The target is ribosome-recycling factor from the Terrabacteria group, or possibly one domain of it: MDALVIEAKGKMEKSIASFQNALSRLRSGRANPAILSGIQCDYYGDKMDITSLSSISMPEPRQLLVRPYSREDLKTIAAAISAANLGINPQVEADAIRLIVPPLTEEIRKDIAKQAKGLAEEAKVSVRNIRRDVLDLLKEDDSMSDDYKDRVEEDVQKVVEETNKTIETILAEKQKEIMTI

The starting design is a 69-residue minibinder: DLLTLEEFYEKQEKLARKAGMPEEFIELFNKEKEVMKKIQKEGVTEKYREELEKLDDKAREIYQKMKAQ

Backbone model:
């Protein structure tokens, strides 16, 4: 496999990673600890991010469990969560706070699925641009035979097809997730 | 848009260092991040729930030791 093809494959893998990163930022029906980021409480005269005072876990797909490191902080952290107006009614237990994240409406689910499809199309555009860059470099390289250039073009096209297939698989899995929860 | 898991845990590490938490405590965030990534990809399982609980228990132990000093 030519060095140009190896480099193009690496760039396309980065396009997939960027696509996956963008998908992870979309709202979903699953609980996400990031919804608690930036919520502050008054902690001995200082403002403290509650995520520095507690562990956060996800016992169920639409639940977050906030366990303060010190039980004495429970009421303070619960009050801060309530005041943050997340649209979630916190359930205060003996040593934890349970947050039940409401499911997305059908309209919002359709919109998020459309956004995911748009991100997949952007990733495919990036893949096509990488292929074009390789073809431009081959055109400019007079040291390669025509037969060799044809082989490199064929190999890049195979990598493009594999990459687009991976993008479609990732998209389908994300869309299924959005529509089920 | 929400923070990615990577960005969330980067923020958590910075907050813990600012609060003077030991490296042992901060390392637990890396372990927790890896479990949360698996949950994000595969869904919640009893195994992953138990792993998170163990990490939480250890973090609480370290935190209490720091507060007792």
């Amino acid at each position: 496999m030519d060095a140009l093809v190896i480099e193009a494959k690496g760039k396309m893998e980065k396009s997939i990673a960027s696509f996956q990163n963008a998908l992870s930022r979309l709202r979903s029906g699953r609980a996400n600890p990031a919804i608690l980021s930036g919520i502050q409480c008054d902690y001995y005269g200082d403002k403290m991010d509650i995520t520095s005072l507690s562990s956060i876990s996800m016992p169920e797909p639409r639940q977050l469990l906030v366990r303060p490191y010190s039980r004495e902080d429970l009421k303070t952290i619960a009050a801060a969560i309530s005041a943050a107006n997340l649209g979630i009614n916190p359930q205060v237990e003996a040593d934890a706070i349970r947050l039940i994240v409401p499911p997305l409406t059908e309209e919002i689910r359709k919109d998020i699925a459309k956004q995911a499809k748009g991100l997949a199309e952007e990733a495919k555009v990036s893949v096509r641009n990488i292929r074009r860059d390789v073809l431009d470099l081959l055109k400019e390289d007079d040291s390669m035979s025509d037969d060799y250039k044809d082989r490199v073009e064929e190999d890049v096209q195979k990598v493009v097809e594999e990459t687009n297939k991976t993008i479609e698989t990732i998209l389908a899995e994300k869309q299924k997730e959005i529509m089920t929860i | 848009d929400l923070l990615t898991l990577e960005e969330f845990y980067e923020k958590q590490e910075k907050l813990a260092r600012k609060a003077g938490m030991p490296e042992e405590f901060i390392e637990l965030f890396n372990k927790e991040k890896e479990v949360m990534k698996k949950i994000q990809k595969e869904g919640v399982t009893e195994k992953y729930r138990e792993e998170l609980e163990k990490l939480d228990d250890k973090a609480r132990e370290i935190y209490q030791k720091m507060k007792a000093q």

The site spans helices, strands and loops of the target. The binder's N-terminus and first helix lie against target R25, the stretch from N32 to S37, and D49, T51 and S52. Its second helix and the following loop reach target P33, M58, E60 and Y69. Its third helix runs past target P59, S55 and the segment from R67 to S70, ending near Y43. All structures here are computed, and statements about binding describe the predicted quality of the interface, with no experiment behind them. Each variant is made from the best design so far, called the reference, and compared with it.

L52->P alters a third-helix leucine that only grazes target S57 and M58. The variant is predicted to bind about as well as the reference and is not kept. The proline stays marginally in touch with target S57, while elsewhere contacts form with target A34, R30 and D95 and lapse with S37 and D49. Proline usually strains a helix, but no net cost shows here.

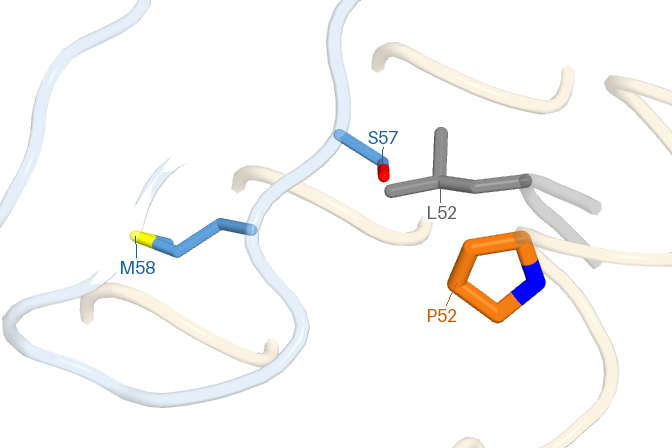
L52->P beside target S57 and M58, with the old side chain in gray, the new one in orange and target residues in blue. The close-ups each come from a single predicted structure, whose polar contacts are dashed; the discussion ignores those that don't recur across predictions.

R49->K replaces a third-helix arginine that rests on target P59, hydrogen-bonds to its backbone and forms a salt bridge with E60. Expected binding is essentially unchanged, and the reference stays. Lysine makes the same contacts, although binder D57 loses its bridge to target R67. Either long, positive side chain seems to serve.

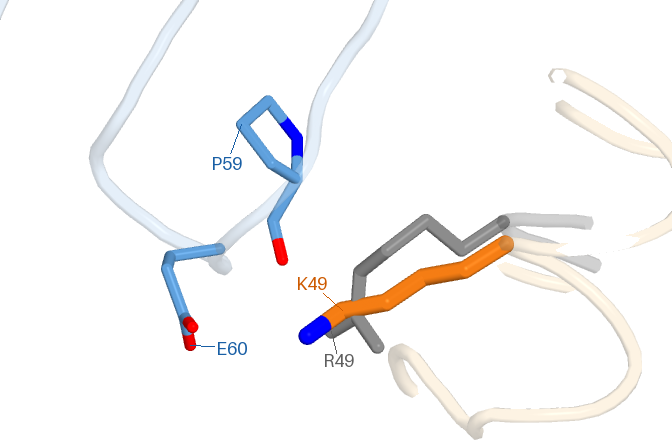
R49->K with target P59 and E60.

F25->Y adds a hydroxyl to a second-helix ring that lies against target Y69. By the model, this variant is far less likely to bind, and it is dropped. It cannot be placed reliably on the target, so there are no new contacts to read. One possibility is that a polar tip fits poorly where the plain ring sits.

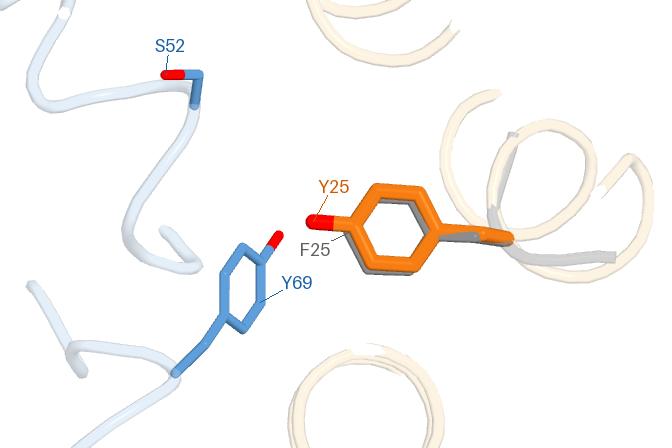
F25->Y, overlaid on the reference pose, with target S52 and Y69.

K67->M, near the end of the third helix, replaces a lysine that hydrogen-bonds to target Y43. The result is expected to be a much weaker binder and is set aside. No dependable binding arrangement emerges. The starting interface may simply be easy to unsettle, and the result does not establish that lysine itself is required.

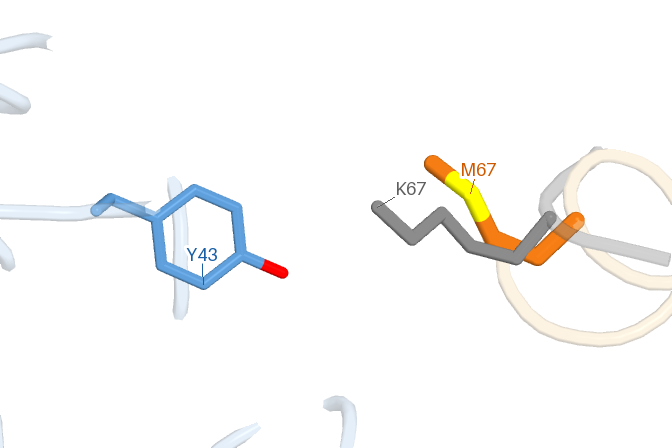
K67->M, overlaid on the reference pose, with target Y43.

F29->K puts lysine in place of a second-helix phenylalanine that hardly reaches target Y69. The variant is predicted to bind far more tightly and becomes the reference. Binder K29 hydrogen-bonds to target Y69. The likely advantage is that a flexible donor can engage the tyrosine's hydroxyl, for which phenylalanine offers no comparable partner.

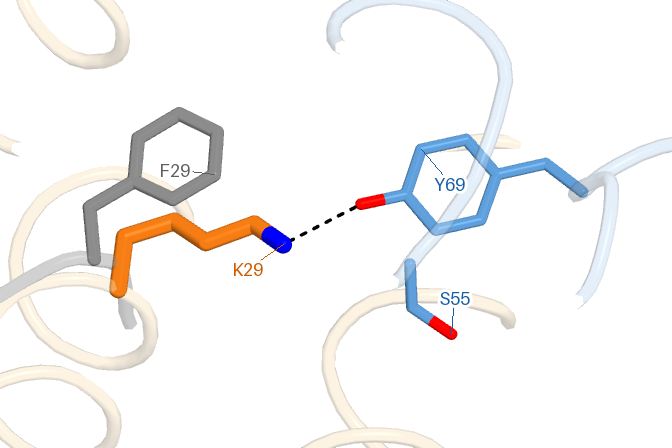
F29->K with target S55 and Y69.

D57->V removes a third-helix acid that, in this reference, only brushes target R67. Predicted binding holds level, and the change is not carried forward. Valine finds no lasting partner on the target, while binder M36 gains contact with target S57. The aspartate appears to contribute little in this setting.

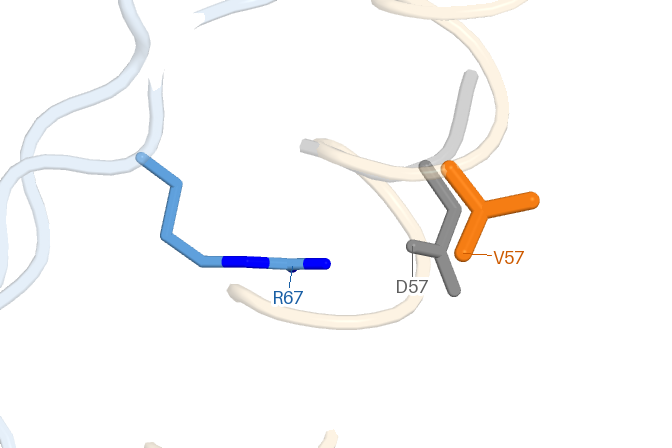
D57->V with target R67.

R60->M and Y63->H come together in the third helix. Binder R60 lies against target R67, despite their shared positive charge, and against Y69, and it hydrogen-bonds to the backbone of P68 and Y69. Binder Y63 also leans on target Y69. The pair is expected to give a weaker binder and is not kept. Methionine touches target R67, P68 and Y69 without the hydrogen bonds, and histidine still meets Y69. The lost bonds or the smaller, more polar ring could be responsible, but this variant cannot separate them.

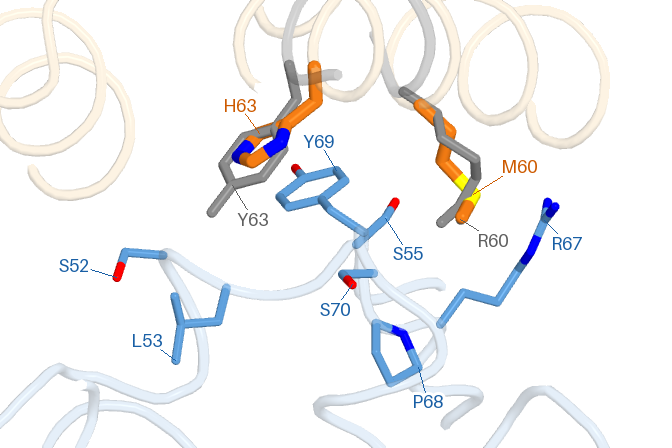
R60->M and Y63->H with target residues including R67, P68, Y69 and S70.

L2->I is combined with Y63->H. The N-terminal leucine sits against target N32 and I35, and the tyrosine against target Y69. This variant is predicted to bind more weakly, so the reference stands. Isoleucine keeps target N32 but loses I35, while histidine remains on Y69. Its presence in both weakened pairs casts suspicion on Y63->H, though the differently branched isoleucine may carry its own cost.

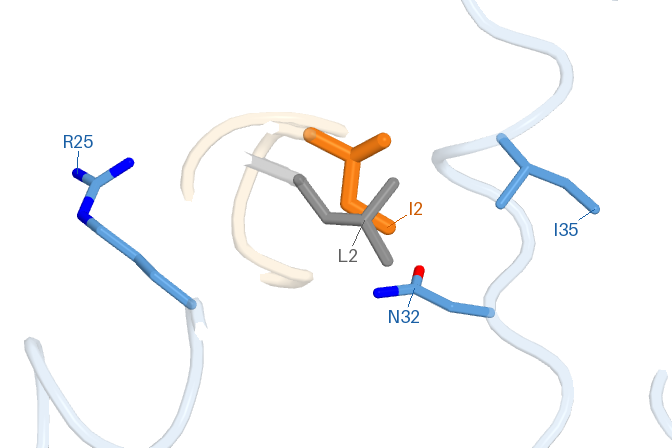
L2->I with target R25, N32 and I35.

K67->L replaces a lysine that now forms a salt bridge with target E72. By the model, the variant is about as likely to bind as the reference, which is retained. Leucine makes no persistent target contact, so the bridge looks dispensable. The contrast with K67->M may mean that the interface is more tolerant once binder K29 is present, but the substituted side chain differs too.

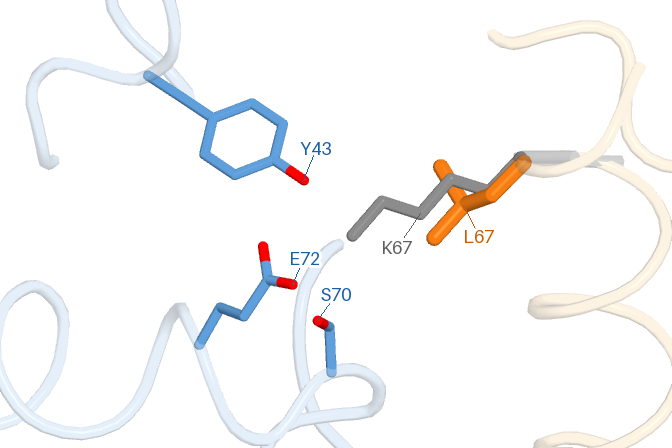
K67->L with target Y43, S70 and E72.

K41->Q neutralizes a second-helix residue with no regular contact on the target. Expected binding stays much the same, and the change is left out. Glutamine is equally unengaged, which probably explains the indifference, although binder R60 slips off target R67.

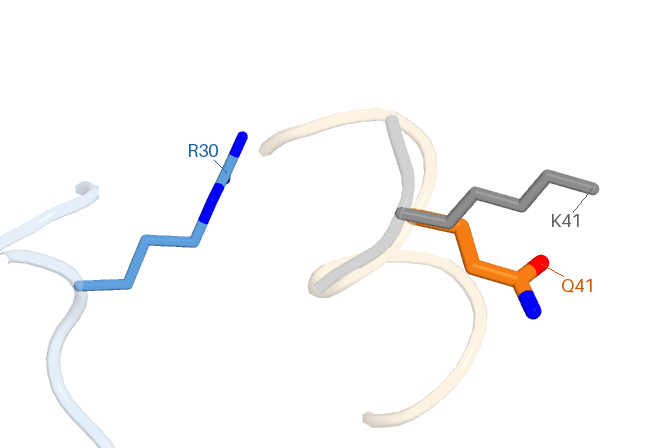
K41->Q with target R30.

E27->K reverses the charge at another second-helix position that lacks a stable target partner. The prediction is again for similar binding, and the reference is unchanged. Lysine also stays clear of the target, apparently too distant for its charge to matter.

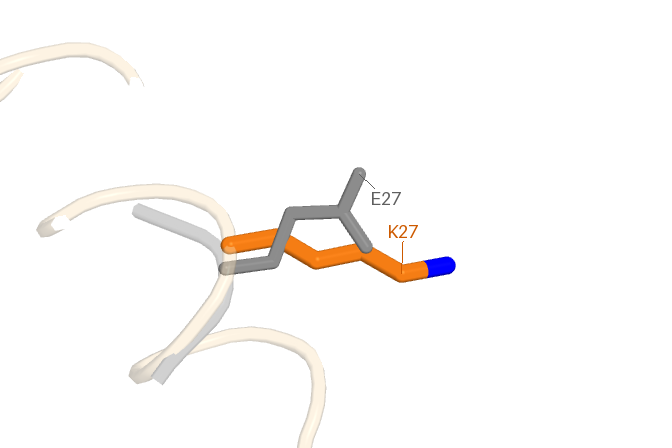
E27->K, with no target residue near enough to be drawn.

E7->K is paired with R60->M. Binder E7, in the first helix, forms a salt bridge with target R25, while binder R60 lies along target R67 and Y69 and bonds to the nearby backbone. The variant is predicted to bind far more weakly and is discarded. The new lysine has no settled partner, and methionine keeps the packing without the hydrogen bonds. Binder L2 also loses target I35, and binder F8 and K11 lose target S37. A positive charge facing target R25 plausibly loosens this end of the interface, though E7->K is not tested alone.

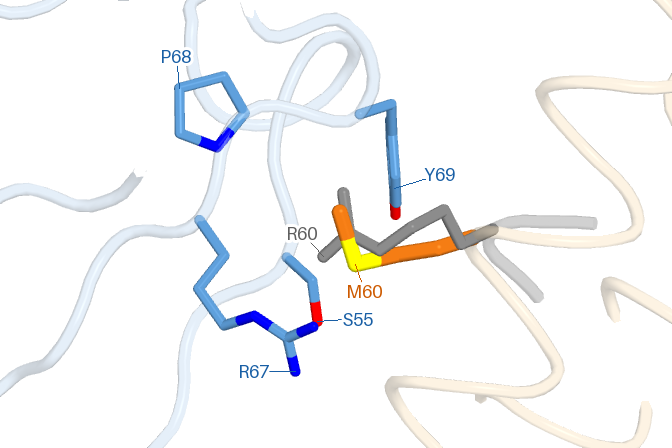
R60->M with target S55, R67, P68 and Y69.

L52->Q replaces the third-helix leucine, which now just skims target S57. The variant is expected to be a stronger binder and becomes the reference, carrying K29 with it. Glutamine lies against target S57 and M58 and hydrogen-bonds to the M58 backbone. In addition, binder M36 reaches target S57, binder Q40 bonds to the backbone of target A31, and binder R49 regains its bridge to target E60. An amide seems to suit this exposed backbone, to which neither a leucine nor a proline side chain can hydrogen-bond.

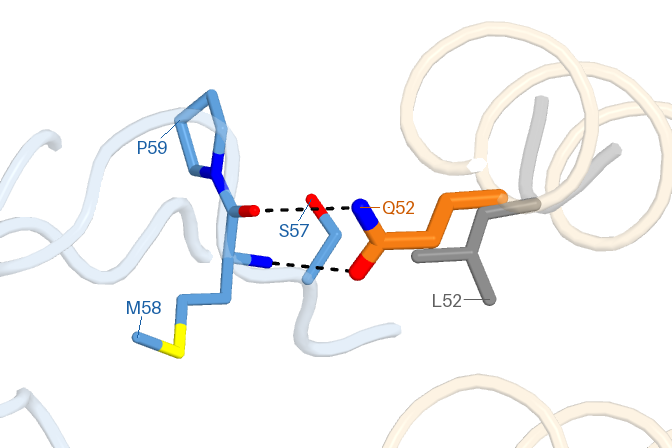
L52->Q with target S57, M58 and P59.

E53->D shortens a third-helix acid that has no consistent target contact. Predicted binding is about equal, and glutamate is retained. Aspartate does form a salt bridge with target R67, but an exposed ion pair may gain little over the interactions each partner already has with water.

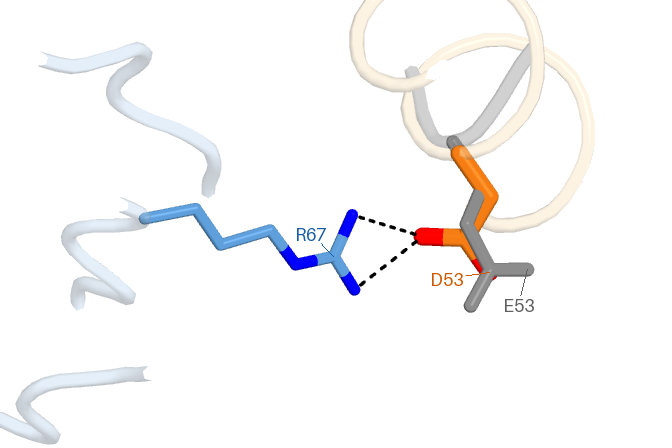
E53->D with target R67.

R60->A trims an arginine that, in this reference, rests on target Y69 close to the like charge of target R67. The variant is expected to bind comparably and is not adopted. Alanine still touches target Y69, and binder D57 picks up a bridge to target R67. Relief of repulsion may offset the lost bulk. Arginine thus looks unnecessary here, a caution against blaming its removal for the earlier paired results.

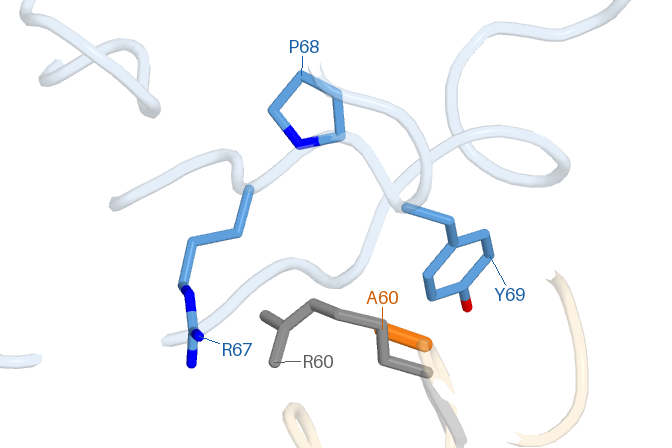
R60->A with target R67, P68 and Y69.

L2->M accompanies D56->F. The leucine now touches target I35, and the third-helix aspartate sits on target S55, hydrogen-bonds to it and bridges to R67. The variant is predicted to bind more tightly, and both changes enter the reference. Methionine spreads over target N32, A34 and I35, while phenylalanine covers target S55, R67, P68 and Y69. Binder E32 takes over the hydrogen bond to target S55, binder E53 bridges to target R67, and binder A59 meets target Y69. Broader packing with the polar partners still satisfied is the likely reason, though neither change can be credited alone.

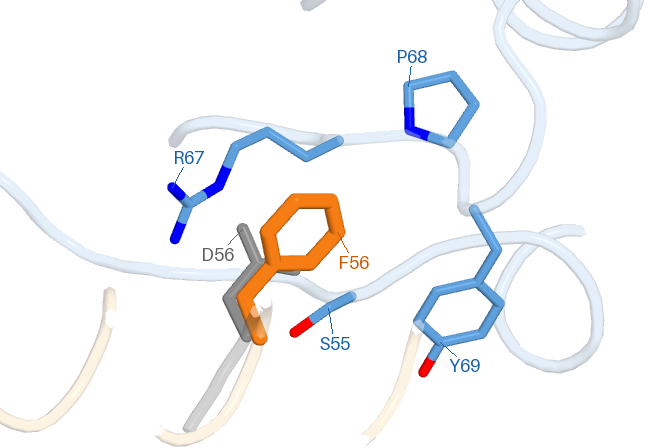
D56->F with target S55, R67, P68 and Y69.

Y9->E and V44->A alter a first-helix tyrosine that scarcely meets target I56 and a loop valine that covers target M58, P59, E60 and P61. By the model, this variant is less likely to bind, and it is not kept. Glutamate makes no sustained target contact, and alanine reaches only target E60. Thinner packing on that target loop is a reasonable explanation, but losing the tyrosine could also disturb the binder's own fold.

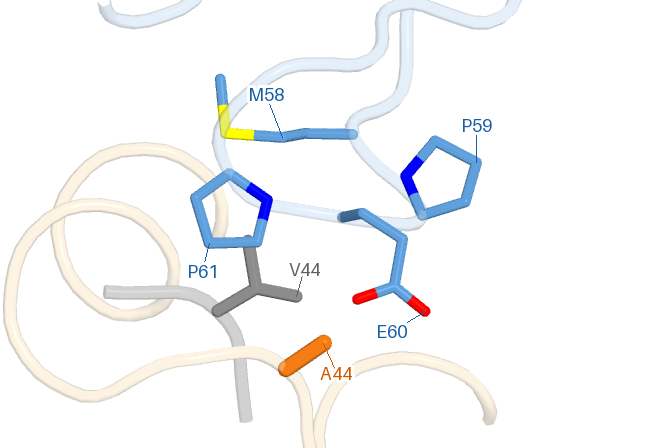
V44->A with target M58, P59, E60 and P61.

F56->D and Y63->H replace the ring spanning target S55 and R67 to Y69, together with the tyrosine that rests on Y69. The variant is expected to be a weaker binder, and the reference remains. Aspartate resumes its polar contacts with target S55 and R67, binder E32 and E53 lose theirs, and binder A59 leaves target Y69. Histidine stays on that tyrosine. This fits a useful role for binder F56, but Y63->H, present only in variants predicted to be weaker, could account for the decline as well.

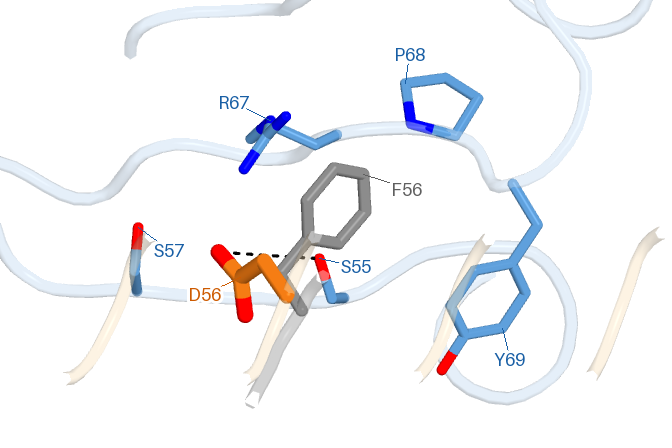
F56->D with target S55, S57, R67, P68 and Y69.

The best design overall carries L2->M, F29->K, L52->Q and D56->F, has a confidently modelled interface, and is predicted to bind far more tightly than the start: DMLTLEEFYEKQEKLARKAGMPEEFIELKNKEKEVMKKIQKEGVTEKYREEQEKLFDKAREIYQKMKAQ

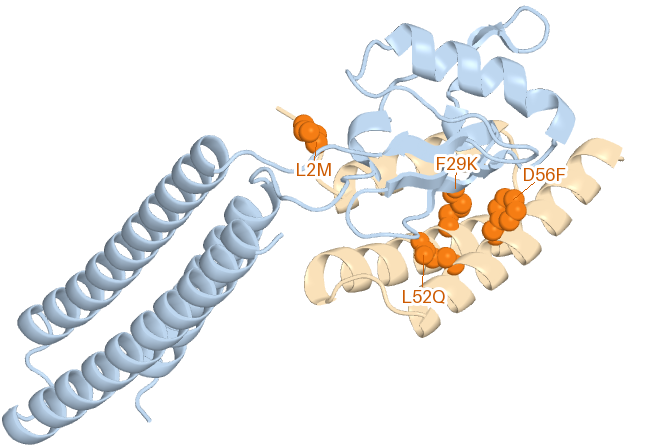
The whole final complex, with the target in pale blue, the binder in pale orange and the side chains that differ from the start as orange spheres.

The predictions favor a binder that surrounds target Y69 with aromatic side chains and offers it a hydrogen bond. Binder K29 supplies that bond and is the best-supported single change, while F25, F56 and Y63 supply the rings. They also favor an amide at binder position 52 to meet the backbone of target M58, and accept arginine or lysine at 49 opposite target E60. Evidence from paired changes is less certain, but points to methionine at binder position 2, an acid at 7 facing target R25, valine at 44 against the M58 loop, and phenylalanine at 56 with neighboring acids serving target S55 and R67.

The models argue against tyrosine at binder position 25 and, less directly, against histidine at 63, lysine at 7, and glutamate at 9 combined with alanine at 44. Binder position 67 needs care, since methionine is very costly in the starting design although leucine is tolerated later. The single changes tried at binder positions 27, 41, 53, 57 and 60 make little predicted difference, even when they add a salt bridge.